The target is a bacterial cupin domain-containing protein.

Target sequence: MFFYNRHELPSKEVLPGIMLRSVYVKNTMMTFFDIQPGRRIPPHKHPHEQISYLVKGSMNMTVGGETRAMKEGDIAVIPPNVEHSVEVGVEPVFALDAWYPVREDYILDKRQQ

Starting nanobody sequence: EVQLVESGGGLVQAGGSLRLSCAASGSAISTASVGWYRQAPGKQRVVVASINQFGILYYSNSVKGRFTISRDNAKNTVYLQMNSLKPEDTAVYYCWLREIFSPTYWGQGTQVTVSS

Backbone model:
């Protein structure tokens, strides 16, 4: 199947107030995160390359020890194994992330394989 | 904290089988993503197989149909059954565990060598 609507993709609440949807091909993945106000994503890192695009809302993001107040349209580039974290303030966040290689732990629908 | 202890590697002839085990402590495998990567000499570490925290299995195309990943939640252990082994399966195999938005924990690796 080649065509999807993000609202029809399977979703999971991966932490309280943080919803994940995903779609992938052989080597590339896109994720869709809806994050409620006041939520935090703790410092973590992974070997996967990540580009995060803030579609709606605002959040403080720390990458490699550097913190920025992100608003709609802002982009974070996260190289492999660089530690990063997120703090969402009073507005809900919708963020879109691109990944290489595929995040196996973010696969929600085995039918795409 | 989180520790992964791998076992079951070794030397095997082509066509043979091996079963790798990875005993986890400090985190429950039932609530995490777990799996195996491998690294052949001179190459990057690549995915072999995984079971994510949602119970979805993933296999690389090179091992699909030959390898089977499984887990025993009561023993907190993940397994990789490797059948129909080929010389190109020769690599260091790494067990890994990742909770959502957490660091990836790696085992020290176990060598698998497949001779013709």
């Amino acid at each position: 199947m080649f065509f999807y609507n993000r609202h029809e993709l399977p979703s999971k609440e991966v932490l309280p107030g943080i919803m994940l949807r995903s779609v992938y091909v052989k080597n590339t993945m896109m994720t869709f995160f809806d994050i409620q106000p006041g939520r935090r994503i703790p410092p973590h890192k992974h070997p996967h390359e990540q580009i995060s695009y803030l579609v709606k809302g605002s959040m403080n993001m720390t990458v490699g020890g550097e913190t920025r107040a992100m608003k709609e349209g802002d982009i974070a580039v996260i190289p492999p194994n660089v530690e990063h974290s997120v703090e969402v303030g009073v507005e809900p966040v919708f963020a879109l992330d691109a990944w290489y290689p595929v995040r196996e732990d973010y696969i929600l629908d085995k039918r795409q394989q | 904290e989180v520790q992964l202890v791998e076992s079951g590697g070794g030397l095997v002839q082509a066509g043979g089988s091996l079963r790798l085990s990875c005993a986890a402590s400090g985190s429950a495998i039932s609530t995490a993503s777990v799996g195996w990567y491998r690294q052949a000499p001179g190459k990057q570490r690549v995915v072999v197989a995984s079971i994510n925290q949602f119970g979805i299995l993933y296999y690389s195309n090179s091992v699909k149909g030959r390898f089977t990943i499984s887990r025993d939640n009561a023993k907190n252990t993940v397994y990789l059954q490797m059948n129909s082994l080929k010389p190109e399966d020769t690599a260091v195999y790494y067990c890994w565990l990742r909770e959502i938005f957490s660091p990836t924990y790696w085992g020290q690796g176990t060598q698998v060598t497949v001779s013709s």

The structures and binding effects described here were all computed, and none was measured.

## Round 1: Arg98Lys/Ile100Pro/Phe101Tyr

By the model's reckoning, the CDR3 variant Arg98Lys/Ile100Pro/Phe101Tyr was a far weaker binder than the starting nanobody. Arg98 had formed a salt bridge with target Asp105, Ile100 had rested on target Val14, Leu15 and Tyr106, and Phe101 had occupied a largely hydrophobic patch including target Leu15, Ile18, Phe33 and Ile41. The variant could not be placed reliably, and no single change could be blamed. The starting design remained the parent sequence.

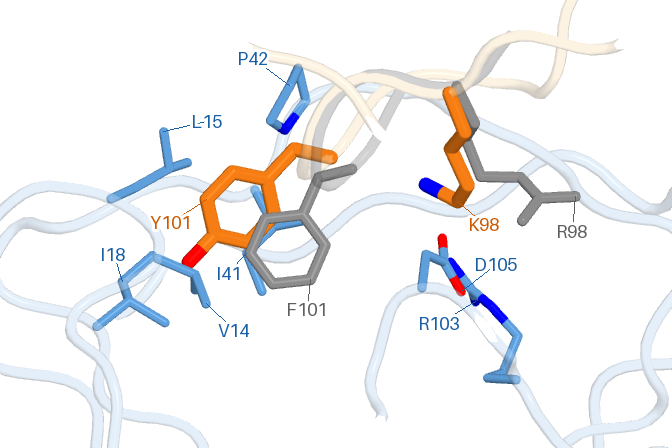
Phe101Tyr and Arg98Lys overlaid on the parent pose near target Leu15, Ile18, Ile41 and Asp105, with old side chains gray, new ones orange and target residues blue. Only one of the repeated predictions is pictured each time, with dashes for its possible hydrogen bonds; some don't hold up in repeat predictions, and the text doesn't count them.

## Round 2: Arg98Tyr/Ser102Leu

Where Arg98Tyr/Ser102Leu was made in CDR3, predicted affinity fell sharply. Tyrosine could not reproduce arginine's charge pairing with target Asp105, and leucine added bulk where serine had only grazed target His44 and Lys45. Either might have hurt, but there was no dependable bound structure to inspect.

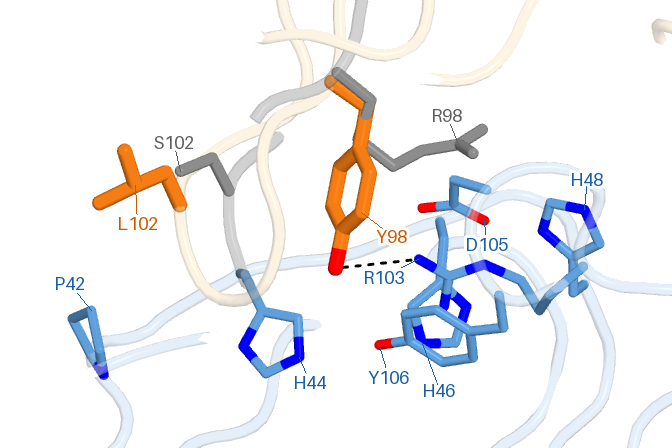
Arg98Tyr and Ser102Leu with target His44, Arg103, Asp105 and Tyr106.

## Round 3: Ser50Gly/Ile56Phe/Pro103Leu

Given Ser50Gly/Ile56Phe/Pro103Leu, the model expected diminished binding. In CDR2, Gly50 lost serine's faint contact with target Glu104, while Phe56 kept isoleucine's partners, target Ile107, Leu108 and Lys110, and added Asp109. In CDR3, Leu103 reached target Lys45, whereas proline had made no lasting contact. Touching more of the target did not make this combination better.

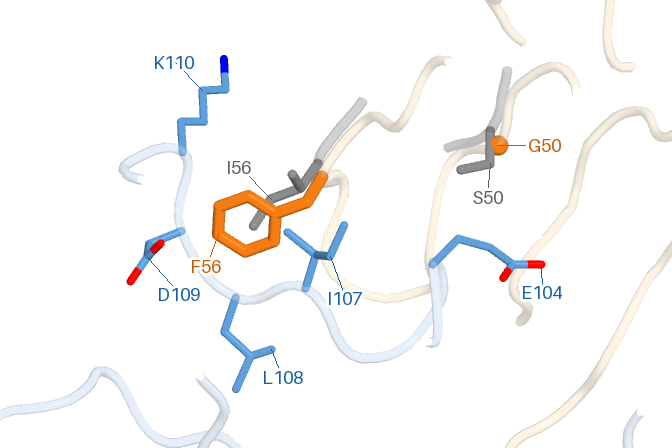
Ile56Phe and Ser50Gly with target Glu104 and the stretch from Ile107 to Lys110.

## Round 4: Ser33Ala/Glu99Gly/Ser102Ala

In the Ser33Ala/Glu99Gly/Ser102Ala variant, predicted recognition of the target was about the same. Ala33 in CDR1 sat more firmly against target Asp105 than serine had. In CDR3, position 99 still had no steady partner, and position 102 still brushed target His44 and Lys45. Binder Asn52 gained a hydrogen bond to the target Asp105 backbone and Arg98 a salt bridge to target Glu104, but with no net benefit the changes were not kept.

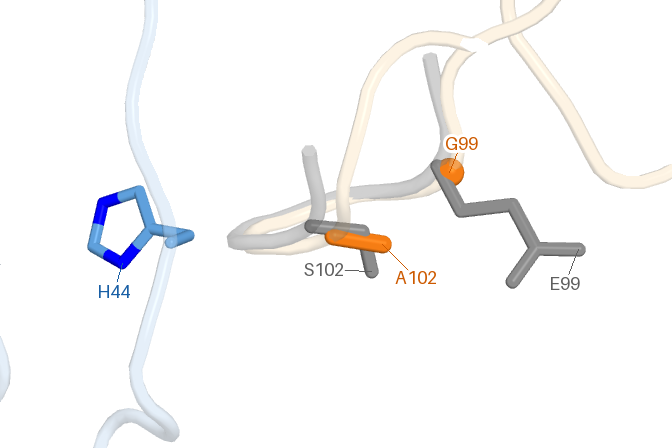
Ser102Ala and Glu99Gly with target His44.

## Round 5: Phe54Pro/Tyr58Met/Thr104Arg

Phe54Pro/Tyr58Met/Thr104Arg came out as a large predicted regression from the parent sequence. In CDR2, Phe54 had covered target Lys12, Val14 and Leu108, and Tyr58 had lain against target Glu104 and Ile107. Thr104 in CDR3 had scarcely reached target Lys45. Removing both aromatic rings was a plausible cause, although the variant's placement was too uncertain to confirm it.

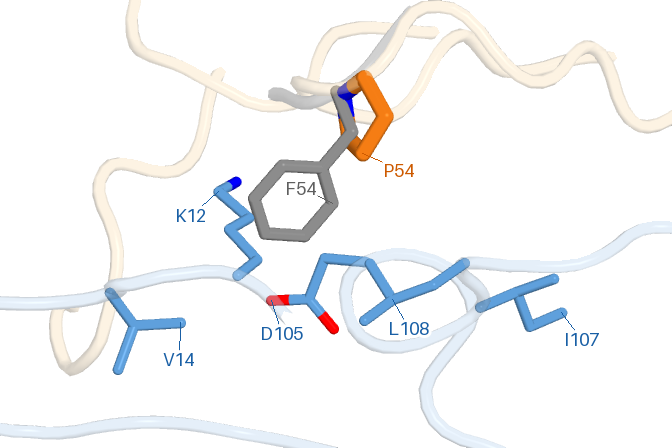
Phe54Pro with target Lys12, Val14 and Leu108.

## Round 6: Ser50Ala

The Ser50Ala variant showed improved binding in the prediction. This CDR2 serine had made only glancing contact with target Glu104, whereas alanine packed against it. A methyl group probably suited the glutamate's carbon chain better than a hydroxyl that is costly to strip of water, and the glycine of round 3 had offered no side chain at all. Ser50Ala joined the parent sequence.

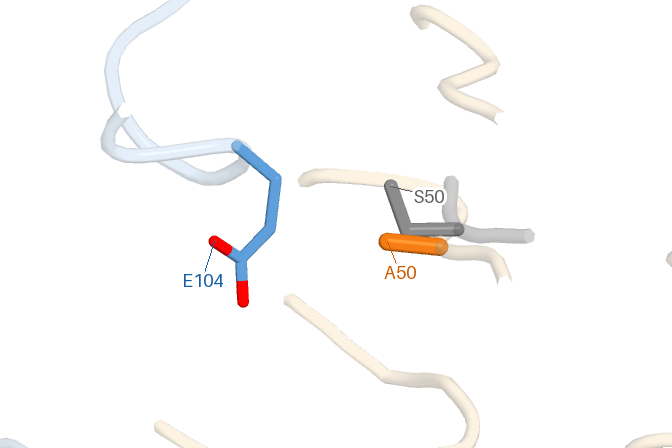
Ser50Ala with target Glu104.

## Round 7: Gln53Glu/Ile56Val/Ile100Lys

The model reckoned Gln53Glu/Ile56Val/Ile100Lys a much weaker binder than the parent sequence and found no convincing way to place it. Judging from the old contacts, each change carried a risk. Glu53 put a negative charge near target Asp105, Val56 shortened a side chain resting on target Ile107, Leu108 and Lys110, and Lys100 brought a charge to the nonpolar surface around target Val14 and Leu15.

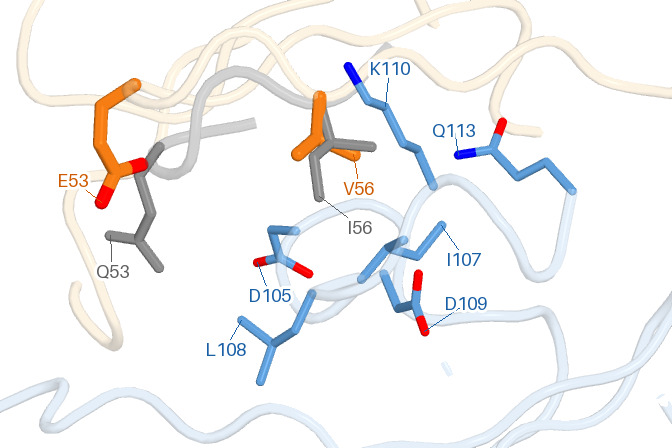
Ile56Val and Gln53Glu overlaid on the parent pose near target Asp105, Ile107, Leu108 and Lys110.

## Round 8: Ile29Val/Ser102Ala/Pro103Asn

With Ile29Val/Ser102Ala/Pro103Asn, modelled affinity climbed. Pro103 had only skimmed target His44, but Asn103 hydrogen-bonded to the backbone of target Lys45. Position 29 in CDR1 stayed off the interface, Ala102 touched it lightly, and Phe101 lost its contact with target Pro42. The new hydrogen bond was the likeliest explanation, though this round did not isolate it. All three changes were carried forward.

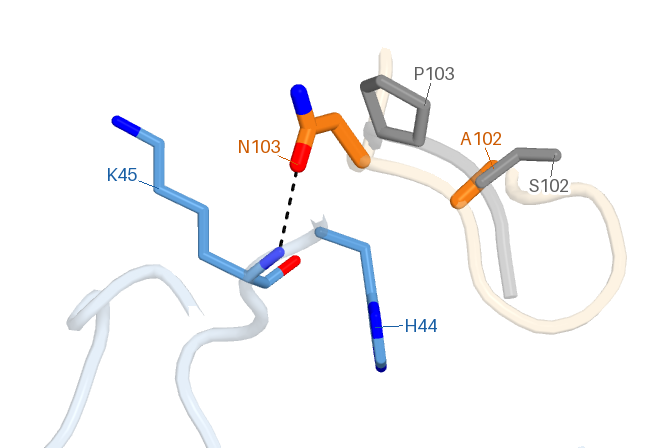
Pro103Asn and Ser102Ala with target His44 and Lys45.

## Round 9: Phe54Leu

Given Phe54Leu, the model expected weaker binding. In the current parent sequence, this CDR2 ring spanned target Lys12, Val14, Leu20 and Leu108, while leucine reached only Lys12 and Leu108. Elsewhere, Phe101 regained target Pro42 and Arg98 lost its packing against target Asp105. Hydrophobicity alone seemed insufficient here, with the broad ring needed to cover the patch.

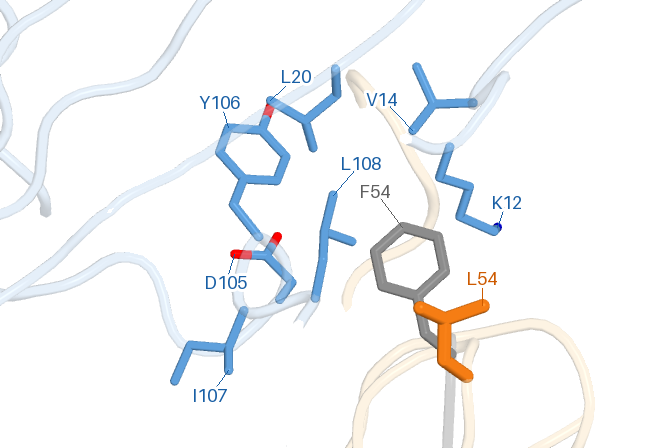
Phe54Leu with target Lys12, Val14, Leu20 and Leu108.

## Round 10: Arg98His

In the Arg98His variant, computed recognition of the target was far poorer. Histidine still packed against target Asp105 and hydrogen-bonded to both it and target Arg103, but the salt bridge was gone. Histidine is shorter and mostly neutral, which suggested that pairing with Asp105 was worth more than any repulsion the binder's arginine felt from target Arg103.

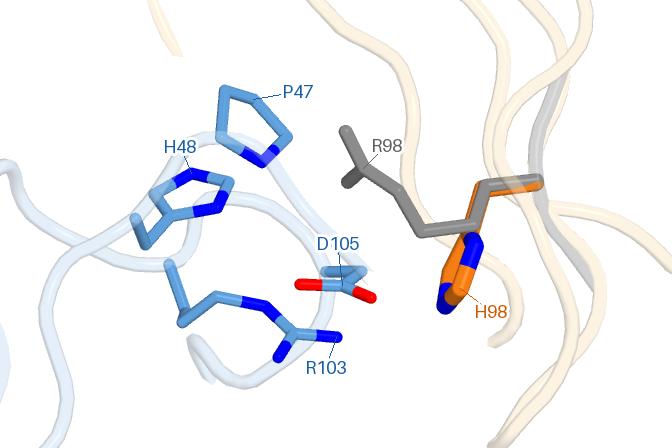
Arg98His with target His48, Arg103 and Asp105.

## Round 11: Trp96Ala/Glu99Arg

Trp96Ala/Glu99Arg, in CDR3, was a predicted improvement on the parent sequence. Alanine gave up tryptophan's contact with target Glu104, and framework Val47 now packed against that glutamate. Arg98 lost its packing on target Asp105 but kept the salt bridge.

Neither residue at position 99 made steady contact, so the contacts did not clearly explain the gain. Less crowding around target Glu104, or a more positive loop near this acidic stretch, might have helped. Both changes entered the parent sequence.

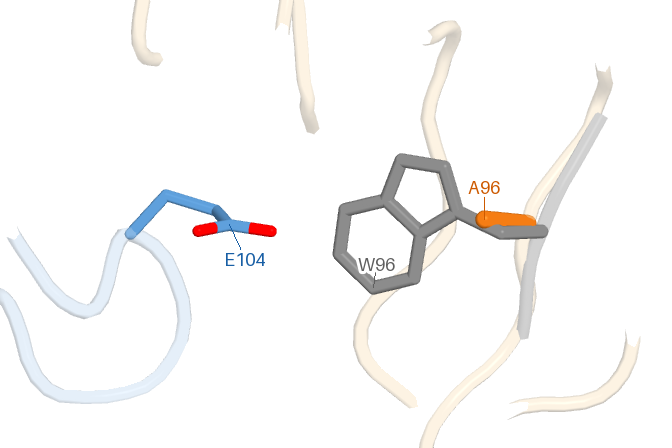
Trp96Ala with target Glu104.

## Round 12: Phe54Leu/Leu57Asn

The CDR2 variant Phe54Leu/Leu57Asn showed reduced binding in the model. Position 57 kept its hydrogen bond to target Gln113, which used the binder's backbone and so survived the swap. Leu54 again failed to reach target Val14, while Asn52 lost its packing on target Asp105 and Ile100 lost target Leu15. Round 9 made Phe54Leu the main suspect.

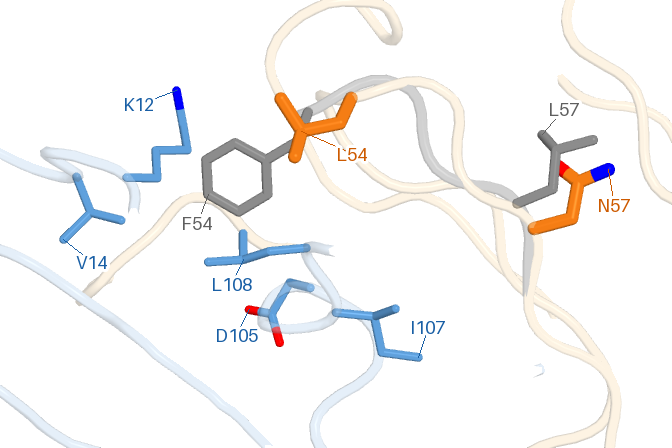
Phe54Leu and Leu57Asn with target Lys12, Val14, Asp105 and Leu108.

## Round 13: Phe101Tyr

By the model's reckoning, Phe101Tyr alone made a far weaker binder, with no trustworthy bound arrangement. Phenylalanine had nestled among target Val14, Leu15, Ile18, Phe33, Ile41 and His44. Tyrosine adds only a hydroxyl, so this mostly nonpolar pocket probably lacked either the room or a partner for it. This change could have been enough to account for round 1.

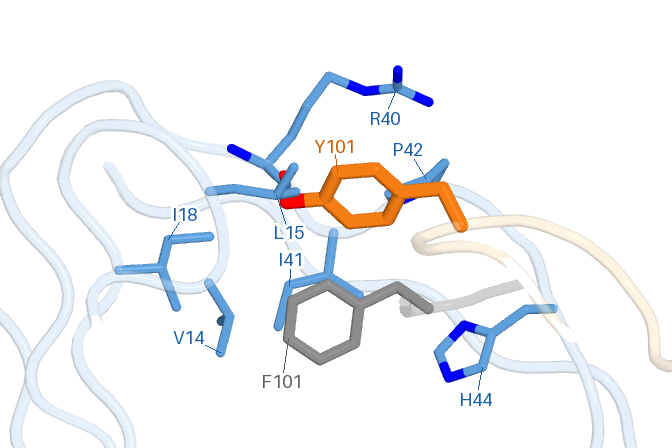
Phe101Tyr overlaid on the parent pose near target Val14, Leu15, Ile18, Ile41 and His44.

## Round 14: Phe101Trp

Where Phe101Trp was made, predicted affinity dropped steeply. Tryptophan retained most of phenylalanine's neighbours, losing target Val14 and gaining a hydrogen bond to target Tyr106. That exchange hardly explained so large a loss. Together with the tyrosine result, it suggested a pocket closely fitted to a plain phenyl ring and intolerant of extra size or polarity.

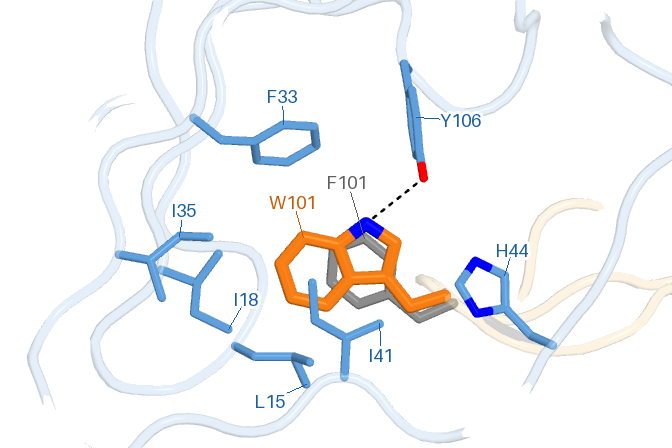
Phe101Trp with target Leu15, Ile18, Phe33, Ile41 and Tyr106.

## Round 15: Tyr58Glu/Arg98Ser/Phe101Tyr

Given Tyr58Glu/Arg98Ser/Phe101Tyr, the model expected greatly diminished binding and could not settle on a complex. Glu58 put an acid where a ring had lain against target Glu104 and Ile107, and Ser98 removed the charge that by now paired with both target Glu104 and Asp105. Since Phe101Tyr was already very damaging alone, the cost of the other two could not be judged.

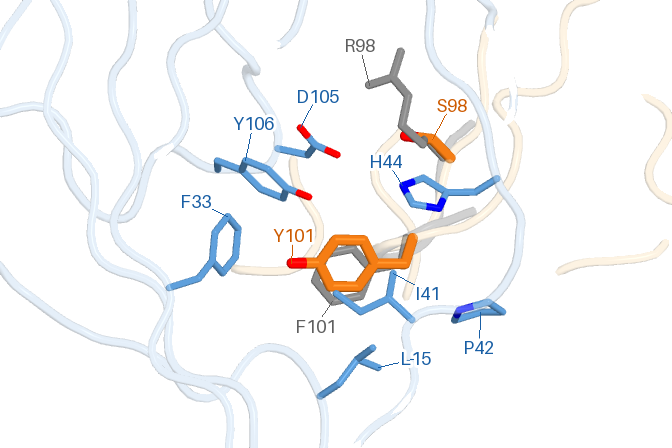
Phe101Tyr and Arg98Ser with target Leu15, Phe33, Ile41 and Asp105.

## Round 16: Asn103Pro

In the Asn103Pro variant, predicted recognition was much poorer. Restoring the original CDR3 proline removed the hydrogen bond to the target Lys45 backbone and left only light contact with target His44 and Lys45. This isolated one of the round 8 changes and supported the importance of asparagine. Proline has no hydrogen bond donor, and its ring may also have constrained the loop unfavourably.

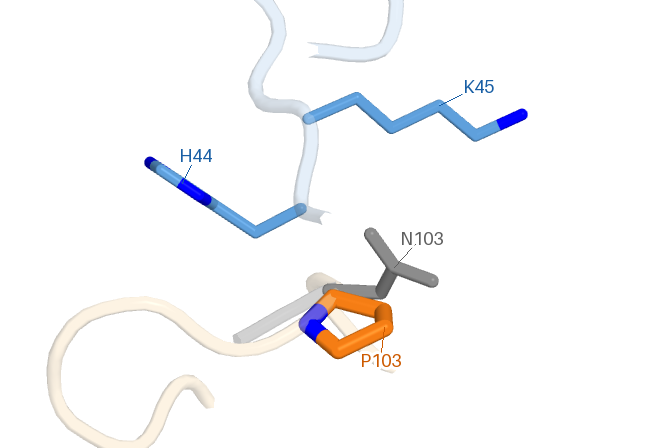
Asn103Pro with target His44 and Lys45.

## Round 17: Ile100Val/Phe101Tyr/Ala102Ser

Ile100Val/Phe101Tyr/Ala102Ser registered as a large computed regression, with no reliable placement on the target. Valine trimmed the side chain that had met target Val14, Leu15 and Tyr106, and serine returned to a position at the interface's edge. Both were conservative swaps, and their effects could not be separated from that of Phe101Tyr.

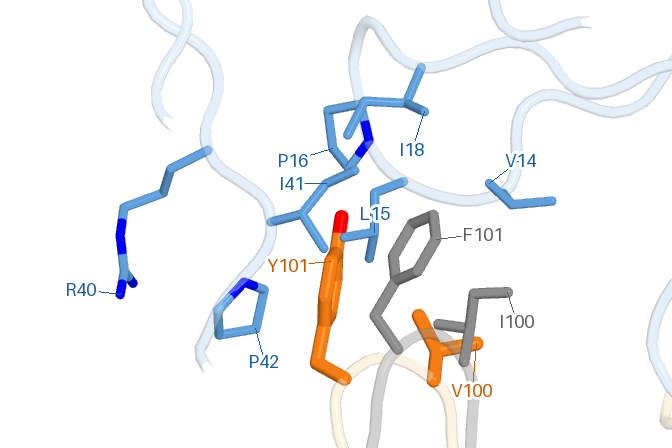
Phe101Tyr and Ile100Val overlaid on the parent pose near target Val14, Leu15, Ile18 and Ile41.

## Round 18: Ser33Ala/Tyr58Lys

The Ser33Ala/Tyr58Lys variant showed greatly reduced binding in the prediction. Position 33 packed against target Asp105 with either side chain. Lys58 kept tyrosine's contact with target Ile107 but lost target Glu104, despite the complementary charge. Because Ser33Ala had been part of a neutral combination in round 4, losing the flat aromatic surface at position 58 was the likelier cause.

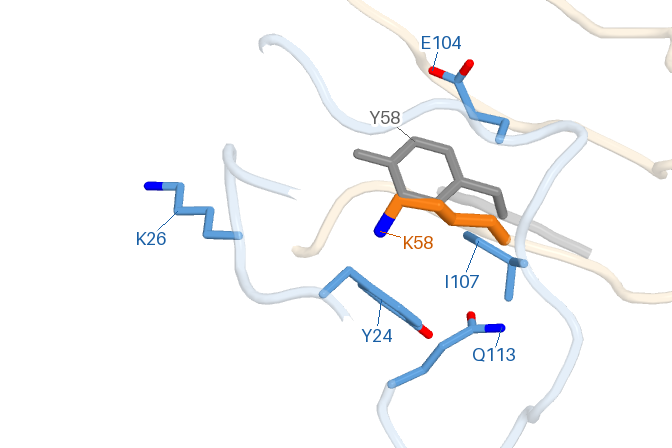
Tyr58Lys with target Lys26, Glu104 and Ile107.

## Round 19: Ile56Leu/Phe101Tyr

The model rated Ile56Leu/Phe101Tyr a far weaker binder than the parent sequence. Leucine shifted the branch point of a side chain that had rested on target Ile107, Leu108 and Lys110, but its new contacts could not be read. Like every variant carrying Tyr101, this one gave no credible bound structure, so it said little about position 56.

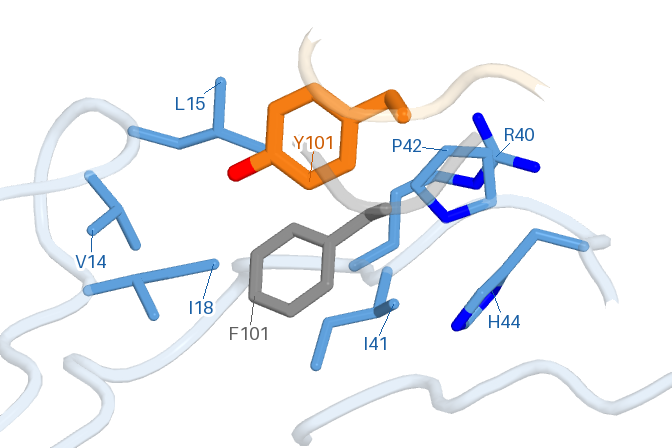
Phe101Tyr overlaid on the parent pose beside target Leu15, Ile18, Ile41, Pro42 and His44.

## The final design and what the target wants

The best design was the parent sequence established in round 11, which was predicted to bind far better than the start and had a confidently modelled interface. It carried Ile29Val/Ser50Ala/Trp96Ala/Glu99Arg/Ser102Ala/Pro103Asn.

Final sequence: EVQLVESGGGLVQAGGSLRLSCAASGSAVSTASVGWYRQAPGKQRVVVAAINQFGILYYSNSVKGRFTISRDNAKNTVYLQMNSLKPEDTAVYYCALRRIFANTYWGQGTQVTVSS

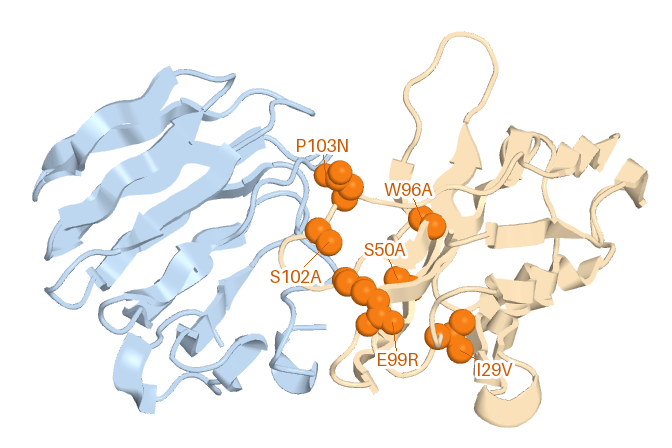
The whole final complex, with the target pale blue, the binder pale orange and the side chains that differ from the start as orange spheres.

The predictions favored closely fitting hydrophobic side chains on the target's nonpolar surface. Phe101 filled the pocket around target Leu15, Ile18, Phe33 and Ile41, with Ile100 beside it, and Phe54 bridged target Lys12, Val14 and Leu108. Ile56 and Tyr58 covered target Ile107. The evidence was firmest for the two phenylalanines, since positions 56, 58 and 100 were only changed in combinations.

At target Glu104 and Asp105, the predictions favored a long, positive Arg98 and a small, nonpolar Ala50. Framework Tyr37 and CDR2 Asn52 supplied hydrogen bonds in this region but were never varied. At the edge of the site, Asn103 was favored for its apparent ability to hold the target Lys45 backbone, while Ala96 and Arg99 were supported only as a pair.

The changes to avoid, according to the predictions, were a larger or more polar ring at binder position 101, leucine at 54, loss of arginine at 98, proline at 103 and probably loss of the ring at 58. Added hydrogen bonds did not make up for a lost salt bridge or a less suitable ring in the pocket.